# A nanobody against a phage minor tail protein

The target is a minor tail protein from unclassified Caudoviricetes.

Target sequence: MRKRAGMRIAADMMNDNSIDEQTSSGLQLEDDFSFLSFRGEKVNGVTSLSITLEYVGSGITATAEGNIGDAIVGFLPEGWWPPEQITSYFGKSDDSDGSFTVQTTGRILLKTMNNNAVLDSGQLVFLAVMWISENN

Starting nanobody, numbered sequentially: QVQLQESGGGLVQAGGSLRLSCAASGSINSIKYAGWYRQAPGKQRELVAHSKRSGSTIYADSVKGRFTISRDNAKNTVYLQMNSLKPEDTAVYYCNALILLRSGLSEDYWGQGTQVTVSS

Predicted complex (target, then binder):
């Protein structure tokens, strides 16, 4: 057995190209959100996104039921839209969190927060989501 | 309560122009942001133009330089001027807006859509 030959073959097979596409640009934001970071990756049919923003608006207060009146955060760049609407959870730089959606149009909307929670100017919002990429 | 109503769609020859209007009615204090979307048969709905809260704009690459979003806040109306129309622009066009209600809550609304058909 040629140890070097076998190990190289196994290493080459294990070192398959796992990242098909990536981006850190093209996110377009509504005025109440300021850009901090954005990373998108496509790996073996899975799209994943990680977004960190600063809220710079005048404040959002959730109702006692957690409703915040739905508003656009921004738009994902073309090529990075989900095949179906996806709902996930976002973190805030304080102890509370909420839910958001990404629509097939690339729209990102905050939907809810903890009951009576407040999103104040200067707080960070952490969005993460992934999906299976569409195969036509 | 709040309704968005599109108008101005129709049949037009390639190279022509149309102006779409979207009138918001009901117990409205103001429009916060607004936009236009379109959906062709068998395709996903896509952004055409978005007017941010500040009034600056986002356009889809396929319409930049040809389409212009504007609004008249006094009339609670959003417009889409579409020039140099191509057959690829054929779709149902939907108005979208975030409306500040007189109750003080802001909510996101959609119109029912208006057909635009561009013949070659």
């Amino acid at each position: 057995m040629r140890k070097r030959a076998g190990m190289r073959i196994a290493a080459d097979m294990m070192n398959d190209n796992s990242i098909d596409e990536q981006t850190s640009s093209g996110l377009q934001l509504e005025d109440d959100f300021s850009f901090l970071s954005f990373r998108g990756e496509k790996v073996n049919g899975v799209t994943s996104l990680s977004i960190t923003l600063e809220y710079v608006g005048s404040g959002i207060t959730a109702t006692a039921e957690g409703n915040i009146g739905d508003a656009i955060v921004g738009f994902l760049p073309e090529g990075w839209w989900p095949p179906e609407q996806i709902t996930s959870y976002f973190g805030k730089s304080d102890d509370s969190d909420g839910s958001f959606t990404v629509q097939t149009t690339g729209r990102i909307l905050l939907k809810t927060m903890n009951n009576n929670a407040v999103l104040d100017s200067g707080q960070l919002v952490f969005l993460a989501v992934m999906w299976i990429s569409e195969n036509n | 309560q709040v309704q968005l109503q599109e108008s101005g769609g129709g049949l037009v020859q390639a190279g022509g122009s149309l102006r779409l209007s979207c009138a918001a009615s009901g117990s409205i204090n103001s429009i916060k942001y607004a936009g236009w979307y379109r959906q062709a048969p068998g395709k996903q709905r896509e952004l055409v133009a978005h007017s941010k809260r500040s009034g600056s704009t986002i356009y889809a690459d396929s319409v930049k330089g040809r389409f212009t979003i504007s609004r008249d806040n006094a009339k609670n109306t959003v417009y889409l001027q579409m020039n140099s129309l191509k057959p690829e622009d054929t779709a149902v066009y939907y108005c979208n807006a975030l409306i500040l209600l007189r109750s003080g809550l802001s909510e996101d609304y959609w119109g029912q859509g208006t057909q635009v058909t561009v013949s070659s």

All structures and outcomes here are computed rather than measured, so real binding may differ.

## CDR2 and the acidic loop

Trial 1, Ser56Lys + Ile58His, is predicted to bind far worse than the start. In the starting design, Ile58 rests against target Gln28 and Phe75, while Ser56 only grazes target Asp31. A polar histidine may suit the phenyl ring poorly, but the variant cannot be placed reliably and either mutation could be responsible.

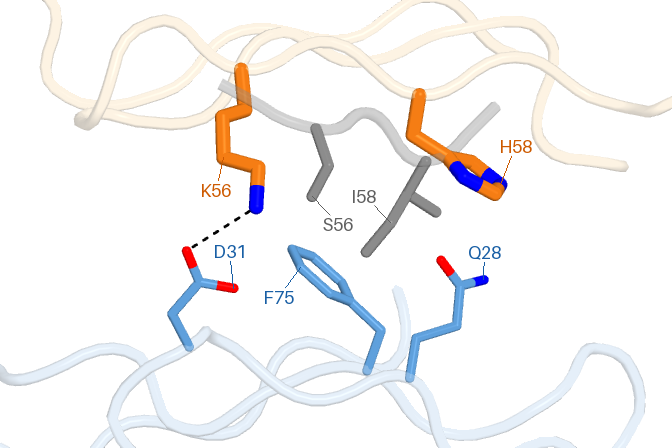
Ile58His and Ser56Lys near target Gln28, Asp31 and Phe75, with old side chains gray, new ones orange and target residues blue. Here and below, any dashes link polar atoms that lie close in one sampled model; the text counts only contacts that most of the models share.

Trial 2, Ser54Pro + Ser56Lys + Leu105Glu, is far inferior to the start by the score, and its docking is uncertain. Binder Leu105 has no lasting contact, but Ser54 hydrogen-bonds to target Asp31 through both backbone and side chain. Proline has neither an amide hydrogen nor a hydroxyl to offer, which plausibly contributes.

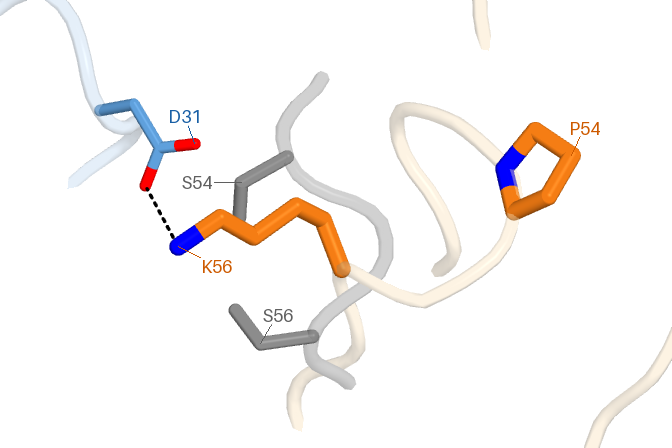
Ser56Lys and Ser54Pro beside target Asp31.

In trial 3, Arg53Tyr alone is predicted to bind far worse. Binder Arg53 forms a salt bridge with target Asp32, and its backbone hydrogen-bonds to target Glu30 and Asp31. Tyrosine yields no dependable pose, suggesting that these three consecutive acidic residues favor a positively charged partner.

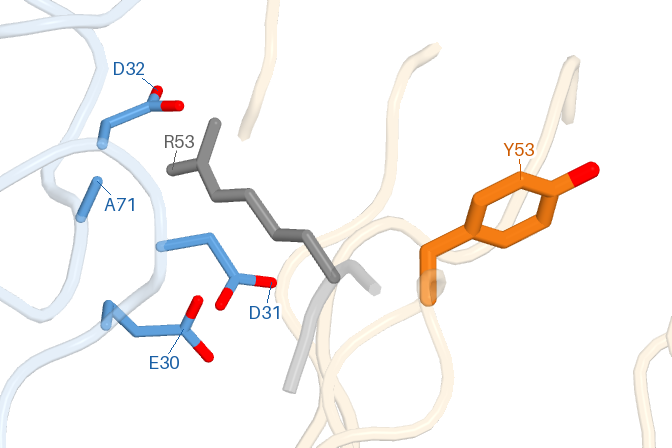
Arg53Tyr, superposed on the earlier pose, with target Glu30, Asp31, Asp32 and Ala71.

Trial 4 combines Lys52Met + Ser54Glu + Glu107Gln and is far inferior by the score. Binder Lys52 hydrogen-bonds to the backbone of target Leu29 and lies against Glu30 and Asp31, whereas binder Glu107 just brushes target Gly69. The new contacts are uncertain, but removing a positive charge and adding a negative one probably repels the acidic loop.

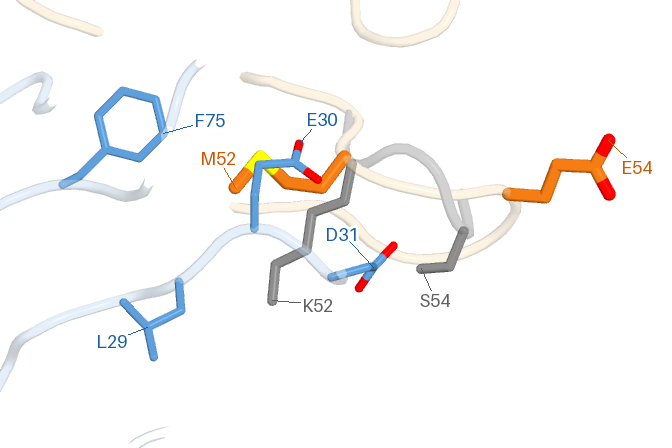
Lys52Met and Ser54Glu, overlaid on the earlier pose, with target Leu29, Glu30, Asp31 and Phe75.

## CDR3, the target's Gly69 loop and its Arg107

Trial 5, Ser103Gly + Ser106Glu, is superior by the score and replaces the start as the best design so far. Binder position 103 has no stable contact before or after, and position 106 trades a glancing touch on target Gly69 for one on Asp70. These contacts do not explain the gain.

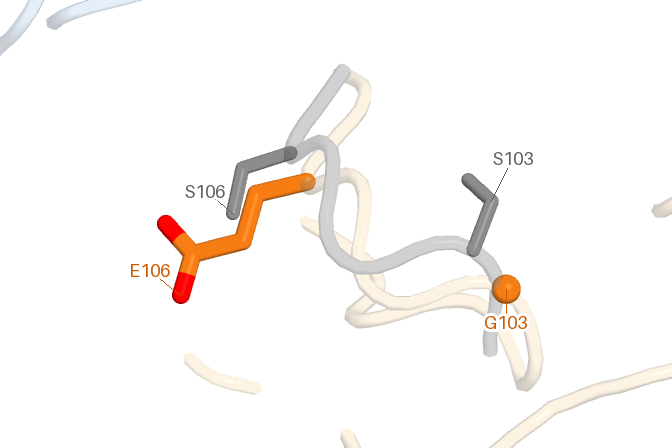
Ser106Glu and Ser103Gly, with no target residue close enough to draw.

With Asp108Leu, trial 6 is predicted to bind far worse than that design. Binder Asp108 forms a salt bridge with target Arg107, and it also lies against target Asp70, bonding to it through the backbone. Leucine is similar in size but uncharged and leaves the docking unresolved, which points to the salt bridge.

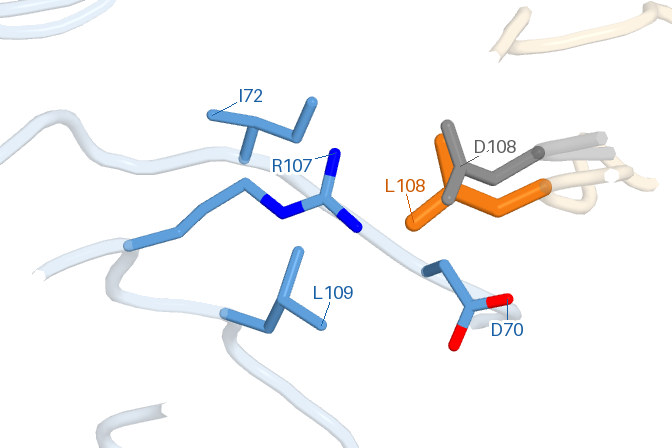
Asp108Leu among target Asp70, Ile72, Arg107 and Leu109.

Trial 7, Ser56Asn + Asp108Arg, comes out far inferior by the score, without a trustworthy pose. Binder Ser56 hardly reaches target Asp31, while an arginine at 108 would face target Arg107 with a like charge. That reversal is the likelier cause, though it is not tested alone.

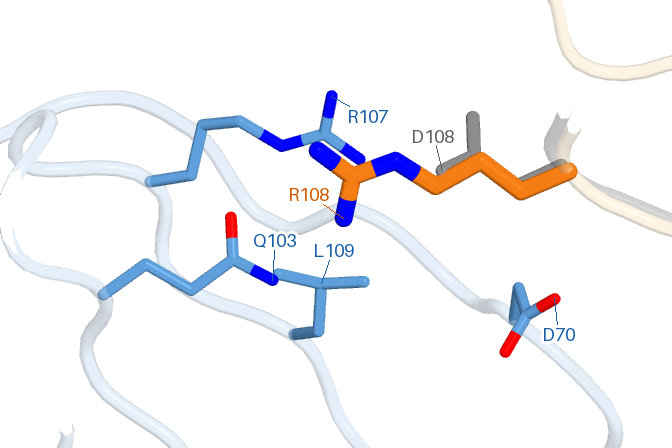
Asp108Arg, superposed on the earlier pose, with target Asp70, Gln103, Arg107 and Leu109.

Leu98Arg, in trial 8, is predicted to bind better and is carried forward. The leucine only skims target Asp70. Arginine hydrogen-bonds to the backbone of target Ile68 and Gly69 and leans on Ala71, and binder Asp108 gains a backbone-to-backbone bond with target Gly69. A long side chain tipped with hydrogen-bond donors seems well matched to this loop's carbonyls.

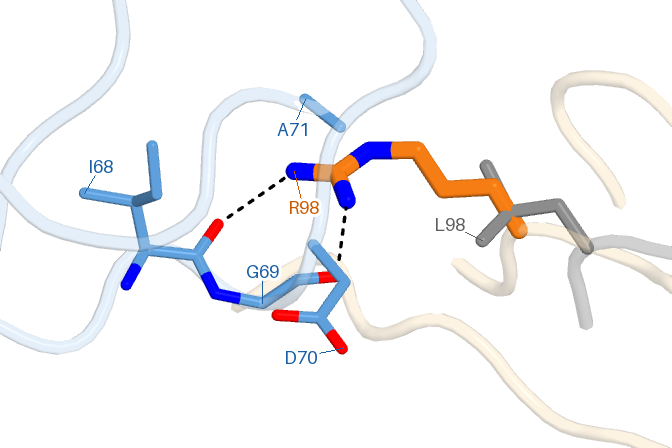
Leu98Arg beside target Ile68, Gly69, Asp70 and Ala71.

Trial 9, Ser54Phe + Arg98Lys + Asp108Asn, is far inferior by the score to the trial 8 design. Phenylalanine removes the hydroxyl that bonds to target Asp31, lysine offers fewer donors to the target's Gly69 loop, and asparagine cannot form a salt bridge with target Arg107. No convincing pose emerges, and the three effects cannot be separated.

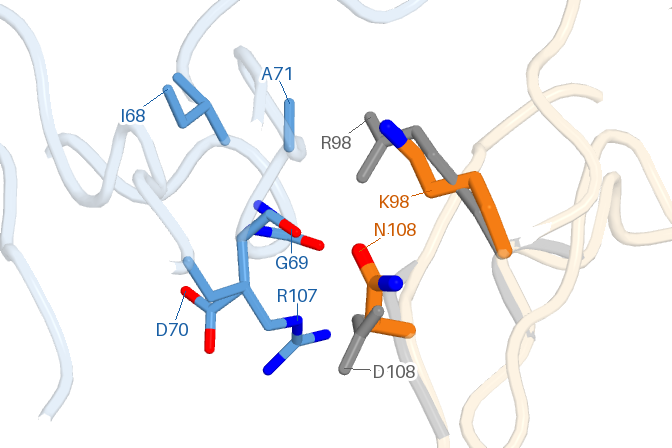
Arg98Lys and Asp108Asn, overlaid on the earlier pose, with target Ile68, Gly69, Asp70, Ala71 and Arg107.

## The two target loops and the binder's periphery

Trial 10 makes Arg53Trp, which is predicted to bind far worse. Binder Arg53 lies along target Asp31 and Asp32 and pairs with the latter's charge. Tryptophan offers ample surface but gives no reliable placement, so bulk apparently cannot replace the salt bridge.

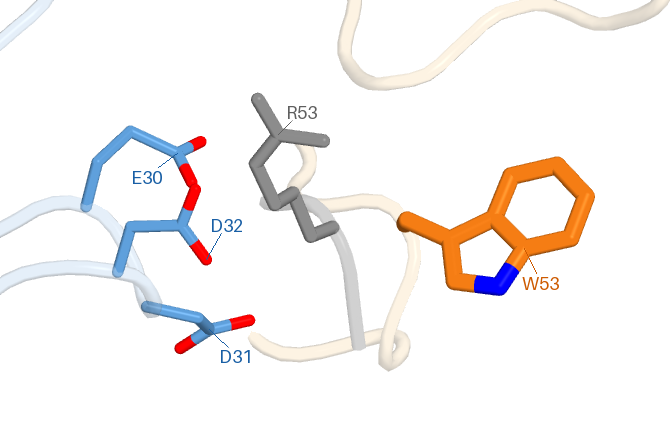
Arg53Trp, superposed on the earlier pose, with target Glu30, Asp31 and Asp32.

Asn29Ser + Leu100Arg + Arg102Asp, in trial 11, is about level by the score and is not kept. None of these binder positions holds a contact with the target before or after, which may be why even a charge reversal is tolerated.

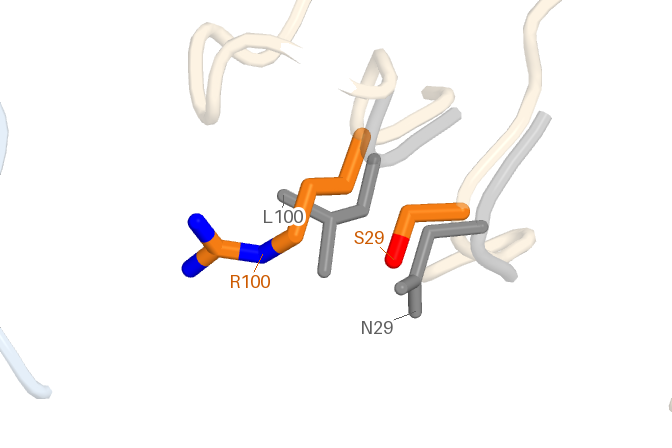
Asn29Ser and Leu100Arg, with no target residue near enough to show.

Trial 12, Arg53Lys + Ile58Val + Glu106Lys, is predicted to bind far worse, and its pose is doubtful. Lys53 keeps the charge but may lack arginine's reach and geometry toward target Asp32. Valine offers less surface to target Gln28 and Phe75, and Lys106 reverses a charge that grazes target Ile68 and Gly69. Any of these could contribute.

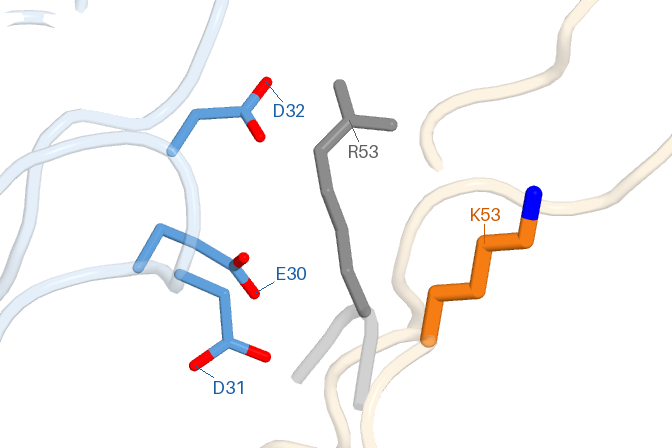
Arg53Lys, overlaid on the earlier pose, with target Glu30, Asp31 and Asp32.

In trial 13, Arg98Leu + Gly103Ser + Glu106Thr is inferior by the score. Binder Leu98 rests on target Asp70, Thr106 on target Gly69 and framework Glu46 on target Trp81, while Ser103 stays unengaged. However, Arg98's hydrogen bonds are gone, binder Tyr33 loses its bond to the backbone of target Ile72, and binder Tyr37 lets go of target Arg107. The added packing seems not to repay those losses.

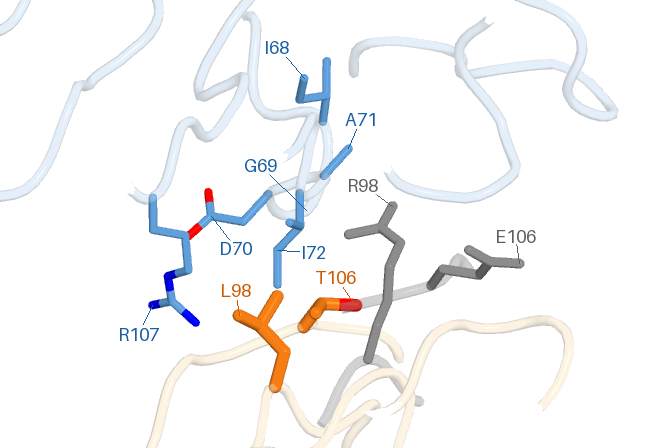
Arg98Leu and Glu106Thr with target Ile68, Gly69, Asp70, Ala71, Ile72 and Arg107.

Trial 14, Ser51His + Arg53His + Asp108Tyr, is predicted to bind far worse, and the nanobody docks differently. Binder position 51 loses its faint touch on target Glu30, and His53 retains only a backbone bond to target Asp31. Tyr108 now bonds to the backbone of target Leu27 and Leu29 and sits against Leu29 and Phe35. The salt bridges from binder positions 53 and 108 both vanish, suggesting that they help set the orientation.

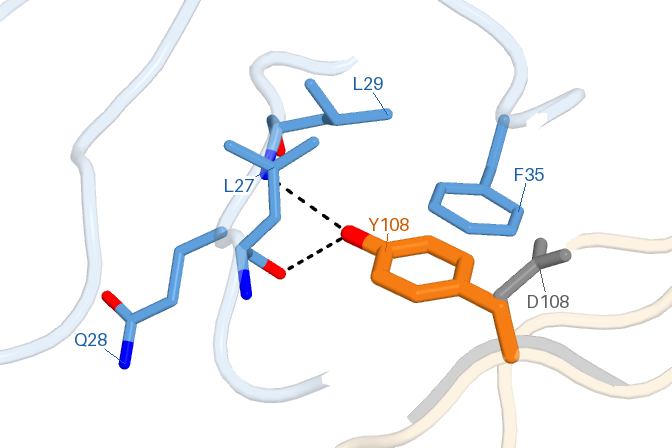
Asp108Tyr with target Leu27, Gln28, Leu29 and Phe35, the earlier binder superposed on the variant's pose.

## CDR1 and its neighboring loops

Tyr33Phe, in trial 15, is far inferior by the score. The ring of binder Tyr33 lies against target Glu30 and Ile72, and its hydroxyl bonds to the Ile72 backbone. Removing just that hydroxyl leaves no secure pose, so the hydrogen bond is probably an anchor.

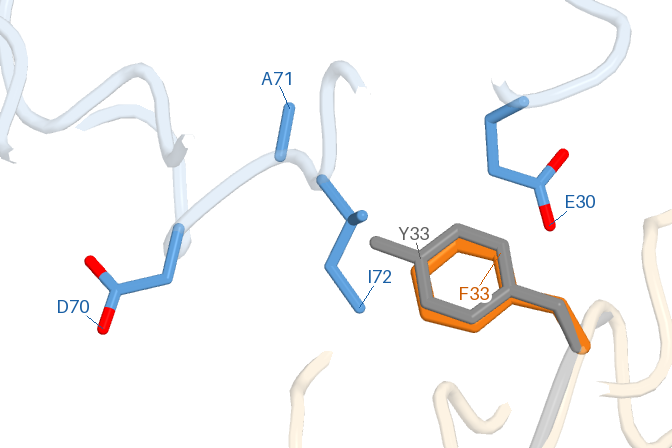
Tyr33Phe among target Glu30, Asp70, Ala71 and Ile72.

Trial 16, Lys52His + Arg53Tyr + Ser54His, is predicted to bind far worse. The three original residues grip the target from Leu29 to Asp32, and their replacements cannot be placed with confidence. Histidine is mostly neutral, so CDR2 likely loses two positive charges while gaining three rings to accommodate.

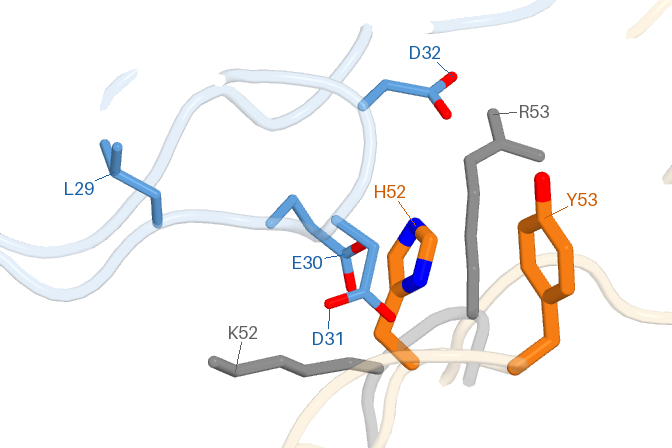
Lys52His and Arg53Tyr, overlaid on the earlier pose, with target Leu29, Glu30, Asp31 and Asp32.

Trial 17, Asn29Ser + Leu100Arg + Leu101Gly, is superior by the score to the trial 8 design and is kept. None of these positions steadily touches the target in either design, so contacts offer no explanation. Trial 11 shares the first two mutations, so Leu101Gly may help, perhaps by loosening CDR3, or Arg102Asp may mask a benefit there.

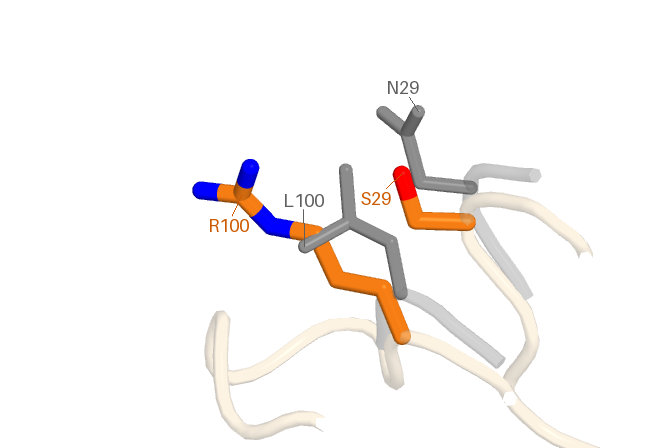
Asn29Ser and Leu100Arg, with no target residue within drawing distance.

## The whole interface

The best design overall comes from trial 17 and is predicted to bind far better than the start, with a confidently modelled interface. It carries Asn29Ser + Leu98Arg + Leu100Arg + Leu101Gly + Ser103Gly + Ser106Glu.

Final sequence: QVQLQESGGGLVQAGGSLRLSCAASGSISSIKYAGWYRQAPGKQRELVAHSKRSGSTIYADSVKGRFTISRDNAKNTVYLQMNSLKPEDTAVYYCNARIRGRGGLEEDYWGQGTQVTVSS

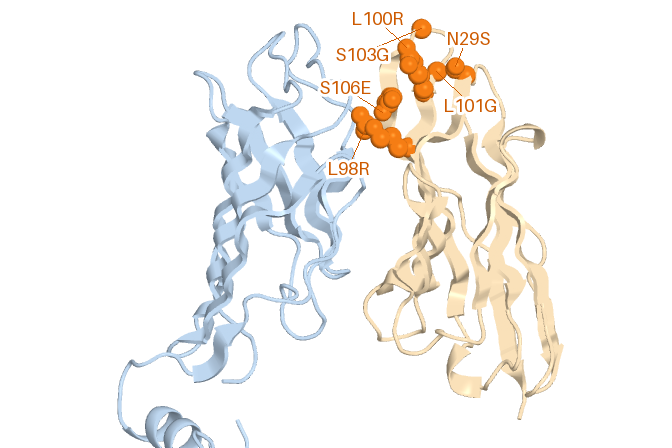
The final complex, with the target pale blue, the binder pale orange and side chains that differ from the start as orange spheres.

The predictions favor a binder that complements the target's charges and hydrogen-bonds to its backbone. At the target's Glu30 to Asp32 loop, that means binder Arg53, flanked by a positive Lys52 and a small, hydroxyl-bearing Ser54, although these two are changed only in combinations. Binder position 33 needs tyrosine's hydroxyl for target Ile72, position 98 favors arginine for the target's Gly69 loop, and position 108 needs aspartate's charge opposite target Arg107.

Around these, binder Leu47, His50 and Ile58 cover target Phe75, and binder Tyr37 and Trp110 lie against target Arg107, though none is tested alone. The predictions disfavor aromatic replacements for Arg53, removal of the Tyr33 hydroxyl and loss of the charge on Asp108. The room for variation appears to lie away from the contacts, at binder positions 29 and 100 to 103.